# Shaping a minibinder for the Death on curing protein

The target is the Death on curing protein from Polynucleobacter, possibly a single domain of it: MHFHLLDESDLVEIHDSVIGSHELQGLAVDKSLSGVLARLQNRINYGLMNDVFQYAACAGIFIAKAHCFNDANKRTAAAVVHLILLTHNYSPNFDNNDLGKWIVLVVNDALDEGQFAEFLRQTC

The starting design is a minibinder of 89 residues: MSEERRKLNVSEKIKLAEEVLDMLFSLSGMDFDDENLKEEDFEKMIEENKEEIEKMLDEMIEVGEITEDEKEEILKFTIKVYKAYKKSQ

Predicted starting complex, target first:
């Protein structure tokens, strides 16, 4: 399985694209993006991802939970999910409000990551 | 077609849970954004309005929109959805 991987500059660019000018910009104090990316790479290296939808779901949840940015962490997570699907040649049929709801529900344990991956799979 | 009662998918369950929440807050007169509303207050709210919520769900079963299994599942899921949305505030 071959995935188009994200790097730190990708996350910063995505975050800049979704944050409003009135919001608190940049990384939170004592936070870095390298940890969340290392955890994502570790999941890939263990072969626990069977398709791009599992990759997208995992990336979105890790970014939302890591809270590396001062503001817009869930919006950044949603945009990352969308970008991963687009860069793997899918045309998702959902909006960011749907992704936001899913991310909130998974982050807070009302739904699980596998259910999120399945939603992404069914809407592409 | 002999398959009259299809189970809801997860997205449909989310929408139904949100409809139950809207009904519950309408019936109780409480405000979802009330900072003093605790989880135990929400559970009490469900118990106090249980007959009305179950009546709505039973009507949905009668017309084939949900199954009996889904009624119990939706009530439990609505509590989880509420808790998740409150944590995100």

The site is a hydrophobic patch formed by target W102, V104, L105, A110 and L111, bordered by K101 and N108. The binder's helix 2 meets it with V10, I14 and E18, and helix 4 with F77, K80, V81, A84, Y85, K87 and S88. All structures here, and every rise, fall or tie in affinity, are computed rather than measured. Each round alters the best design so far, called the reference, and is compared with it.

## The contact faces of helices 2 and 4

Problem 1. What follows from changing the binder's V to A at position 10, I to T at 14, F to M at 77 and V to I at 81?

Solution. Predicted affinity is lower, so the starting design remains the reference. Binder V10 and I14 both lie against target W102 and L111, whereas A10 meets only Q115 and T14 just grazes L105 and L111. Binder M77 loosens its contact with target L111, I81 stays on L105, and N9 gains a hydrogen bond to Q122. Uncovering the large tryptophan ring is a plausible cost, though no change is tested alone.

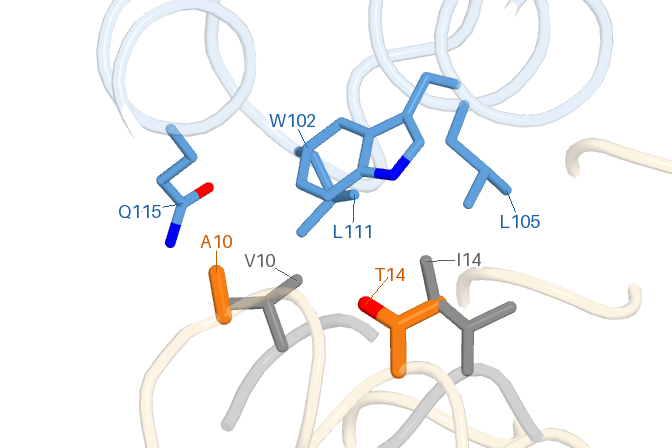
V to A at position 10 and I to T at 14 near target W102, L105, L111 and Q115, with old side chains gray, new ones orange and target residues blue. Each close-up shows one of several predicted models, with close polar atoms joined by dashes; some don't hold up in repeat predictions, and the text doesn't count them.

Problem 2. How does the binder fare with V to M at position 10, S to F at 11, E to Q at 18 and S to Y at 88?

Solution. Predicted affinity is far lower, and the changes are dropped. In the reference, binder S11 skims target W102 and F119, S88 rests on V104, and E18 forms a salt bridge with K101. The variant cannot be placed reliably, so crowding by the new rings and loss of the charge pair are only possible explanations.

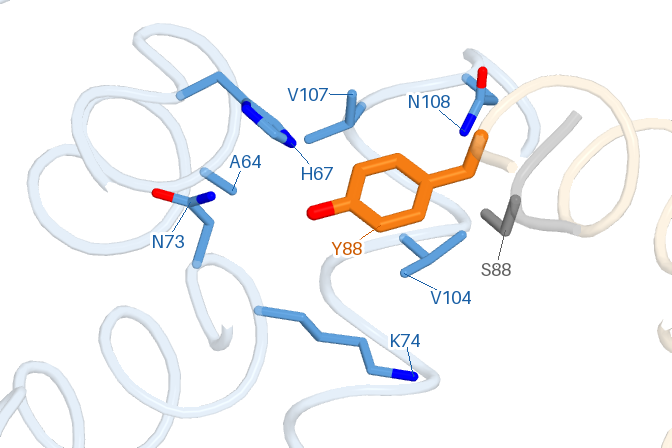
S to Y at position 88, with target residues including K74, V104 and N108.

Problem 3. What about N to T at position 9, in the loop before helix 2, with V to I at 10, I to V at 14 and S to D at 88?

Solution. Predicted affinity is higher, and this design becomes the reference. Binder I10, one carbon larger than valine, keeps target W102 and L111 while reaching Q115, E118 and F119. The smaller V14 gives up target L111 but holds W102 and L105. Binder T9 settles against target Q122, and D88 adds a salt bridge to K74 while staying on V104. Broader packing and the new charge pair probably both help, but their shares cannot be separated.

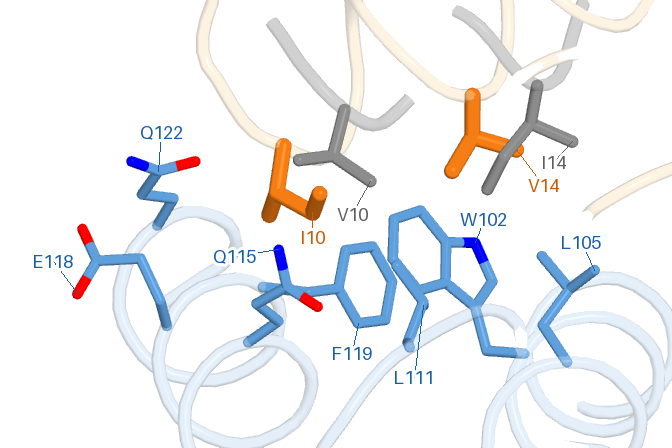
V to I at position 10 and I to V at 14, with target W102, L105, L111, Q115, E118, F119 and Q122.

## Along helix 4

Problem 4. What does K to H at position 80 do on its own?

Solution. It gives lower predicted affinity, so lysine stays. Binder K80 lies against target A110, which histidine hardly reaches. Lysine's long, flexible carbon stem seems to suit that small nonpolar side chain better than a short ring does. Extra packing between binder D88 and target K74 does not make up the difference.

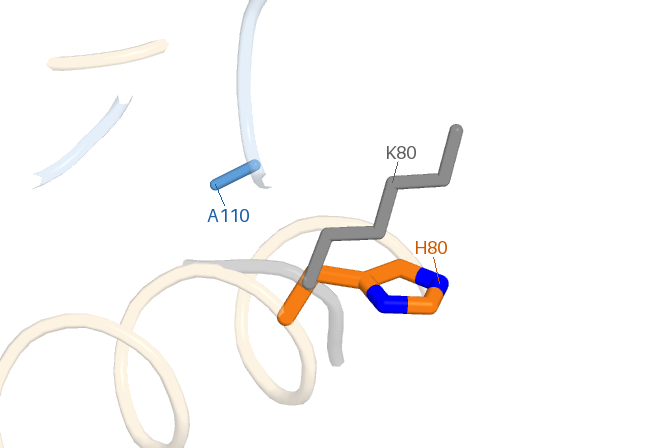
K to H at position 80 beside target A110.

Problem 5. And I to L at position 79, one step along the helix?

Solution. Predicted affinity is essentially unchanged, and the reference keeps I79. Neither side chain makes lasting contact with the target, so exchanging these similar hydrophobic residues presumably leaves the interface undisturbed.

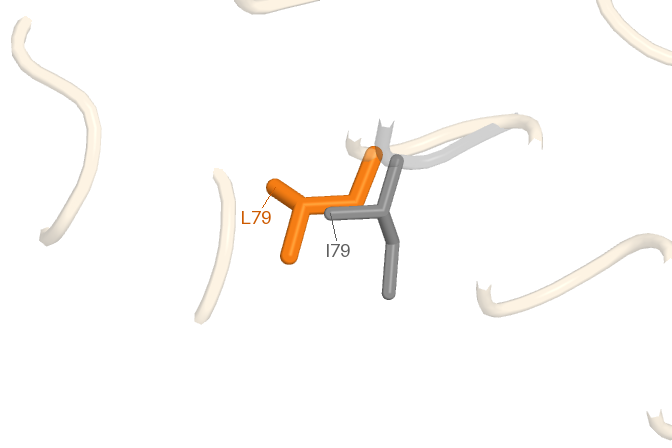
I to L at position 79, with no target residue near enough to draw.

Problem 6. What is the effect of T to N at position 9, K to R at 80, A to G at 84 and Y to E at 85?

Solution. The combination has much lower predicted affinity and is set aside. In the reference, binder A84 sits against target L105 and N108, with a backbone hydrogen bond to N108, while Y85 covers V104 and L105. No dependable bound structure emerges for the variant. Glycine may destabilize the helix, and glutamate would bring a charge to a nonpolar surface.

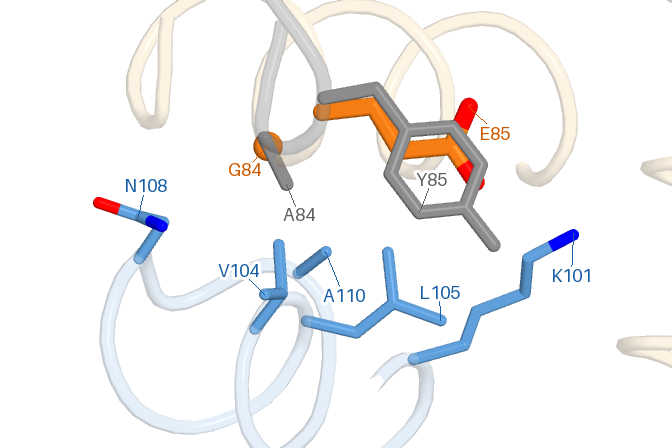
A to G at position 84 and Y to E at 85, with target K101, V104, L105, N108 and A110.

## Around target W102 and L111

Problem 7. Where do I to L at position 10, S to N at 11, E to Q at 18 and Y to F at 85 lead?

Solution. Predicted affinity comes out lower, and the reference stands. Binder L10 keeps target W102 and Q115 but loses L111, E118 and F119. Binder Q18 replaces the salt bridge to target K101 with a hydrogen bond and packing, and F85 retains V104 and L105 while adding K101.

Several polar contacts appear: binder N11 hydrogen-bonds to target W102, D88 does so to N108, and K15 pairs with D98. Such bonds must compete with water, which may be why they fail to offset the losses.

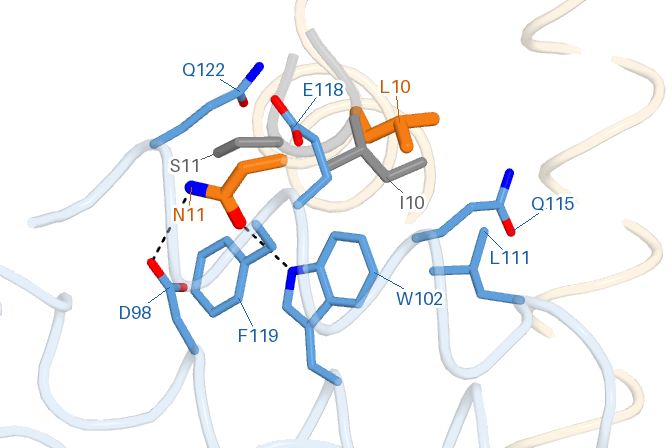
I to L at position 10 and S to N at 11, with target residues including W102, L111, Q115 and F119.

Problem 8. Suppose the changes are T to K at position 9, I to V at 10, E to L at 18 and F to M at 77. What happens?

Solution. This round also yields lower predicted affinity, and nothing carries forward. Binder V10 lacks isoleucine's contact with target L111, and L18 loses the link to K101. Binder K9 and M77 preserve the contacts with target Q122 and L111, respectively, while V14 gains L111 and Y85 hydrogen-bonds to the K101 backbone. The shorter residue at 10 and the missing salt bridge are reasonable suspects.

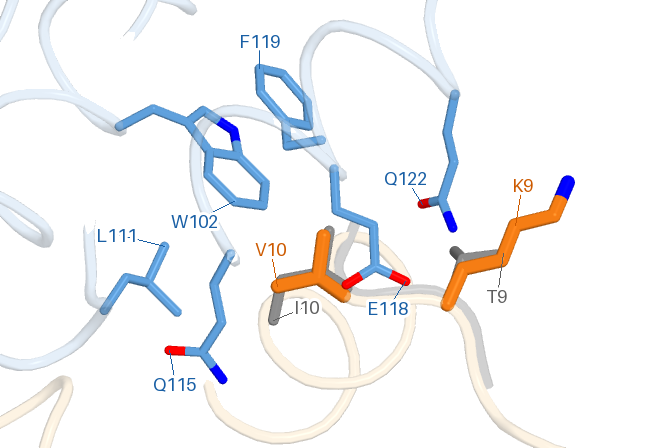
I to V at position 10 and T to K at 9, with target W102, L111, Q115, E118, F119 and Q122.

Problem 9. How does F to L at position 77, in helix 4, affect the design?

Solution. Predicted affinity is higher, and L77 enters the reference. The binder's phenylalanine rests on target L111, whereas leucine only brushes A110 and L111. Meanwhile, binder V14 gains contact with target L111. Leucine may let the helices settle more comfortably, but the contacts alone do not explain the gain.

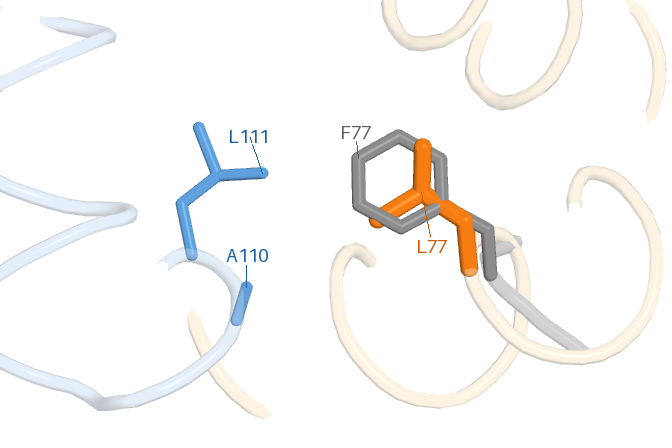
F to L at position 77 near target A110 and L111.

## Further along helix 2, and across to target L105

Problem 10. Does S to E at position 26, in helix 2, alter the prediction?

Solution. Predicted affinity stays about level, so S26 remains. Neither residue engages the target steadily, and the added charge apparently has no partner there.

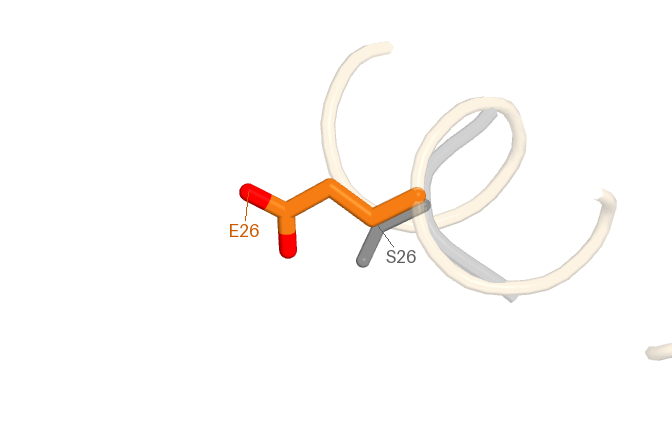
S to E at position 26, with no target residue close enough to show.

Problem 11. What comes of V to M at position 81, in helix 4?

Solution. There is no appreciable shift in predicted affinity, and V81 is retained. Both side chains lean on target L105. Binder D88 gains a hydrogen bond to target N108, while V14 loses its contact with L105. These effects may cancel, and the position seems to tolerate a longer hydrophobic residue.

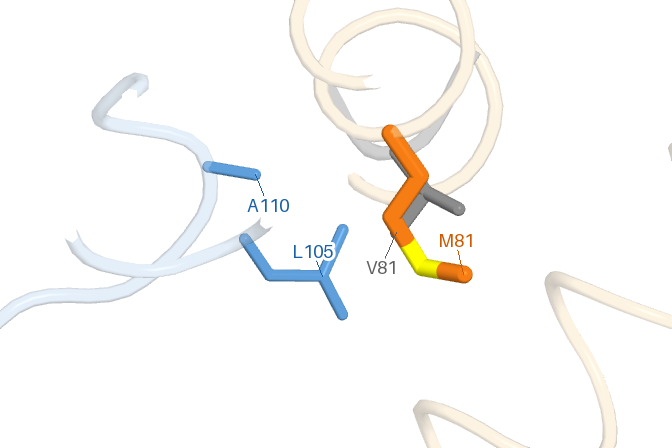
V to M at position 81 beside target L105 and A110.

Problem 12. What if a charge on helix 2 is reversed, with E to R at position 18?

Solution. The reversal makes predicted affinity lower, so E18 stays. In the current reference, binder E18 has only a glancing contact with target K101. Arginine instead forms a salt bridge with target D98. A positive charge near K101 may cost more than that pairing returns, though the contacts do not establish this.

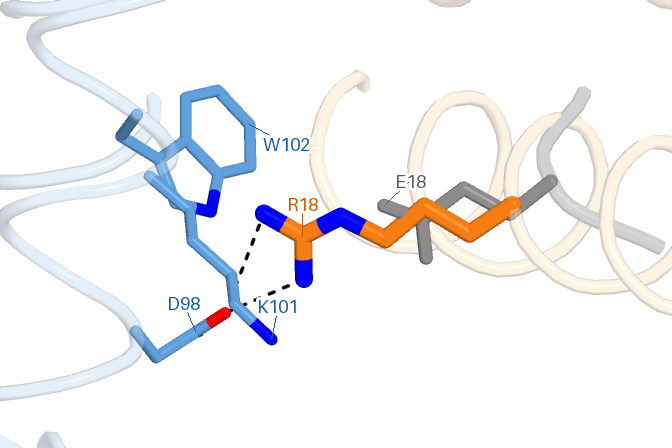
E to R at position 18 with target D98, K101 and W102.

## The patch from target V104 to N108

Problem 13. How does helix 4 respond to A to D at position 84?

Solution. Predicted affinity is far lower, and alanine is kept. Binder A84 nestles against target L105 while its backbone hydrogen-bonds to N108. The variant has no trustworthy modelled placement. Most likely, such a close approach leaves little room for a larger side chain, especially a charged one that needs water around it.

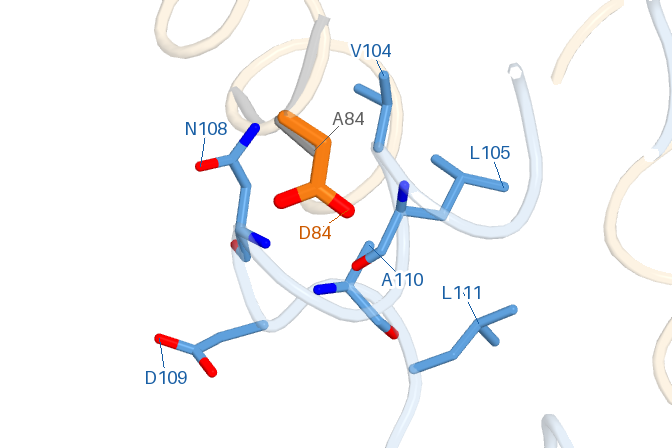
A to D at position 84, overlaid on the earlier design's pose, with target residues including L105, N108 and D109.

Problem 14. What about its neighbor, with Y to R at position 85?

Solution. Lower predicted affinity follows, and the reference keeps tyrosine. Binder Y85 covers target V104 and L105, whereas arginine finds no stable contact. An aromatic ring appears to match these nonpolar side chains better than a flexible, charged one does.

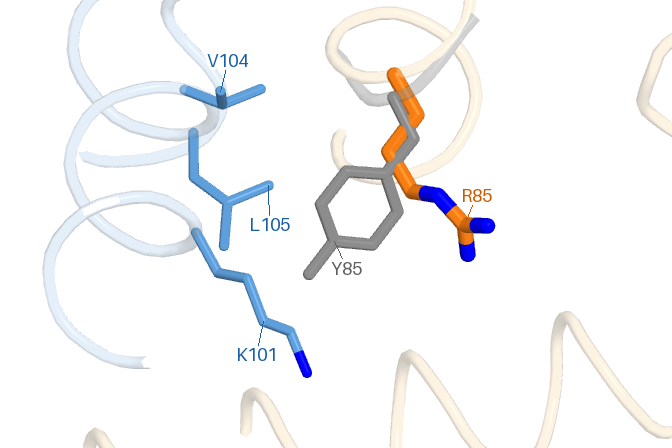
Y to R at position 85 near target K101, V104 and L105.

## Binder position 10 and the edges of the site

Problem 15. What results from I to E at position 10, E to L at 18, K to R at 80 and V to A at 81?

Solution. Predicted affinity is much lower, leaving the reference in place. Binder E10 still meets target W102, E118 and F119 and adds a backbone hydrogen bond to Q122, but loses L111 and Q115. Binder A81 scarcely reaches target L105, L18 only skims K101, and V14 loses L111 as L77 gains it.

New hydrogen bonds, including one from binder R80 to the backbone of target A110, do not rescue the design. Thinner hydrophobic packing and a negative charge beside target E118 are likely contributors.

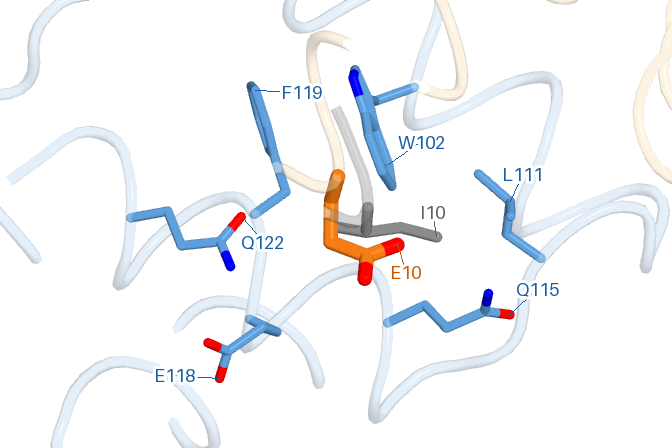
I to E at position 10 among target W102, L111, Q115, E118, F119 and Q122.

Problem 16. How do I to K at position 10, E to Y at 18, K to R at 80 and D to A at 88 compare with the reference?

Solution. They leave predicted affinity far lower and are not adopted. The complex cannot be modelled with confidence, so the new contacts are unknown. Binder K10 would put a charge where isoleucine meets target W102, L111 and F119, and A88 cannot form the salt bridge to K74. Either could matter, as could the other changes.

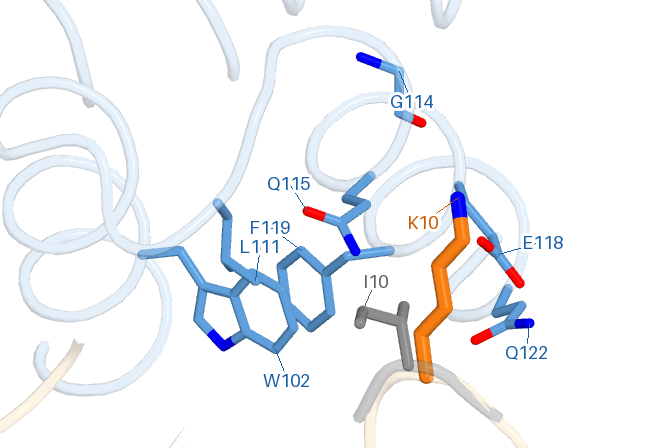
I to K at position 10, overlaid on the earlier design's pose, with target residues including W102, L111, E118 and F119.

## The whole interface

The best design overall is the one from round 9: MSEERRKLTISEKVKLAEEVLDMLFSLSGMDFDDENLKEEDFEKMIEENKEEIEKMLDEMIEVGEITEDEKEEILKLTIKVYKAYKKDQ

It carries N to T at position 9, V to I at 10, I to V at 14, F to L at 77 and S to D at 88. Its predicted affinity is far higher than that of the start, and its interface is modelled with confidence.

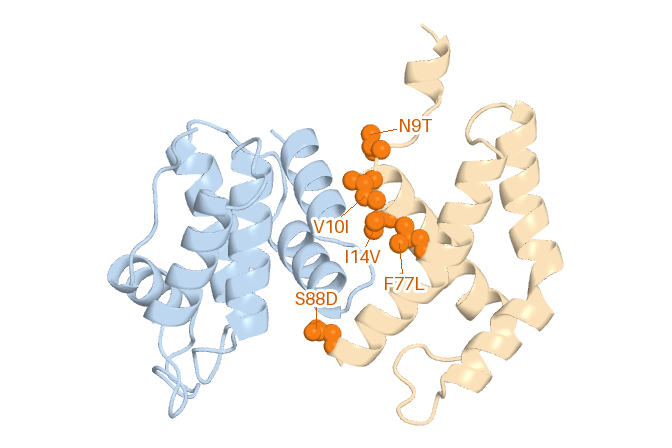
The final complex, with the target pale blue, the binder pale orange and side chains that differ from the start as orange spheres.

The predictions favor a binder that covers target W102, L105 and L111 with well-fitted hydrophobic side chains. On helix 2, that means isoleucine at 10, reaching on to target F119, and valine at 14, although these positions are only tested in combinations. On helix 4, single changes favor leucine over phenylalanine at 77, valine or methionine at 81, a small alanine at 84, and tyrosine at 85 against target V104 and L105.

At the edges, the favored binder places T9 against target Q122, K80 against A110, D88 opposite K74, and E18 near K101. The predictions argue against histidine at binder position 80, arginine at 18, and charged residues at 84, 85 and probably 10. They also discourage giving up close packing on the hydrophobic patch in exchange for extra hydrogen bonds.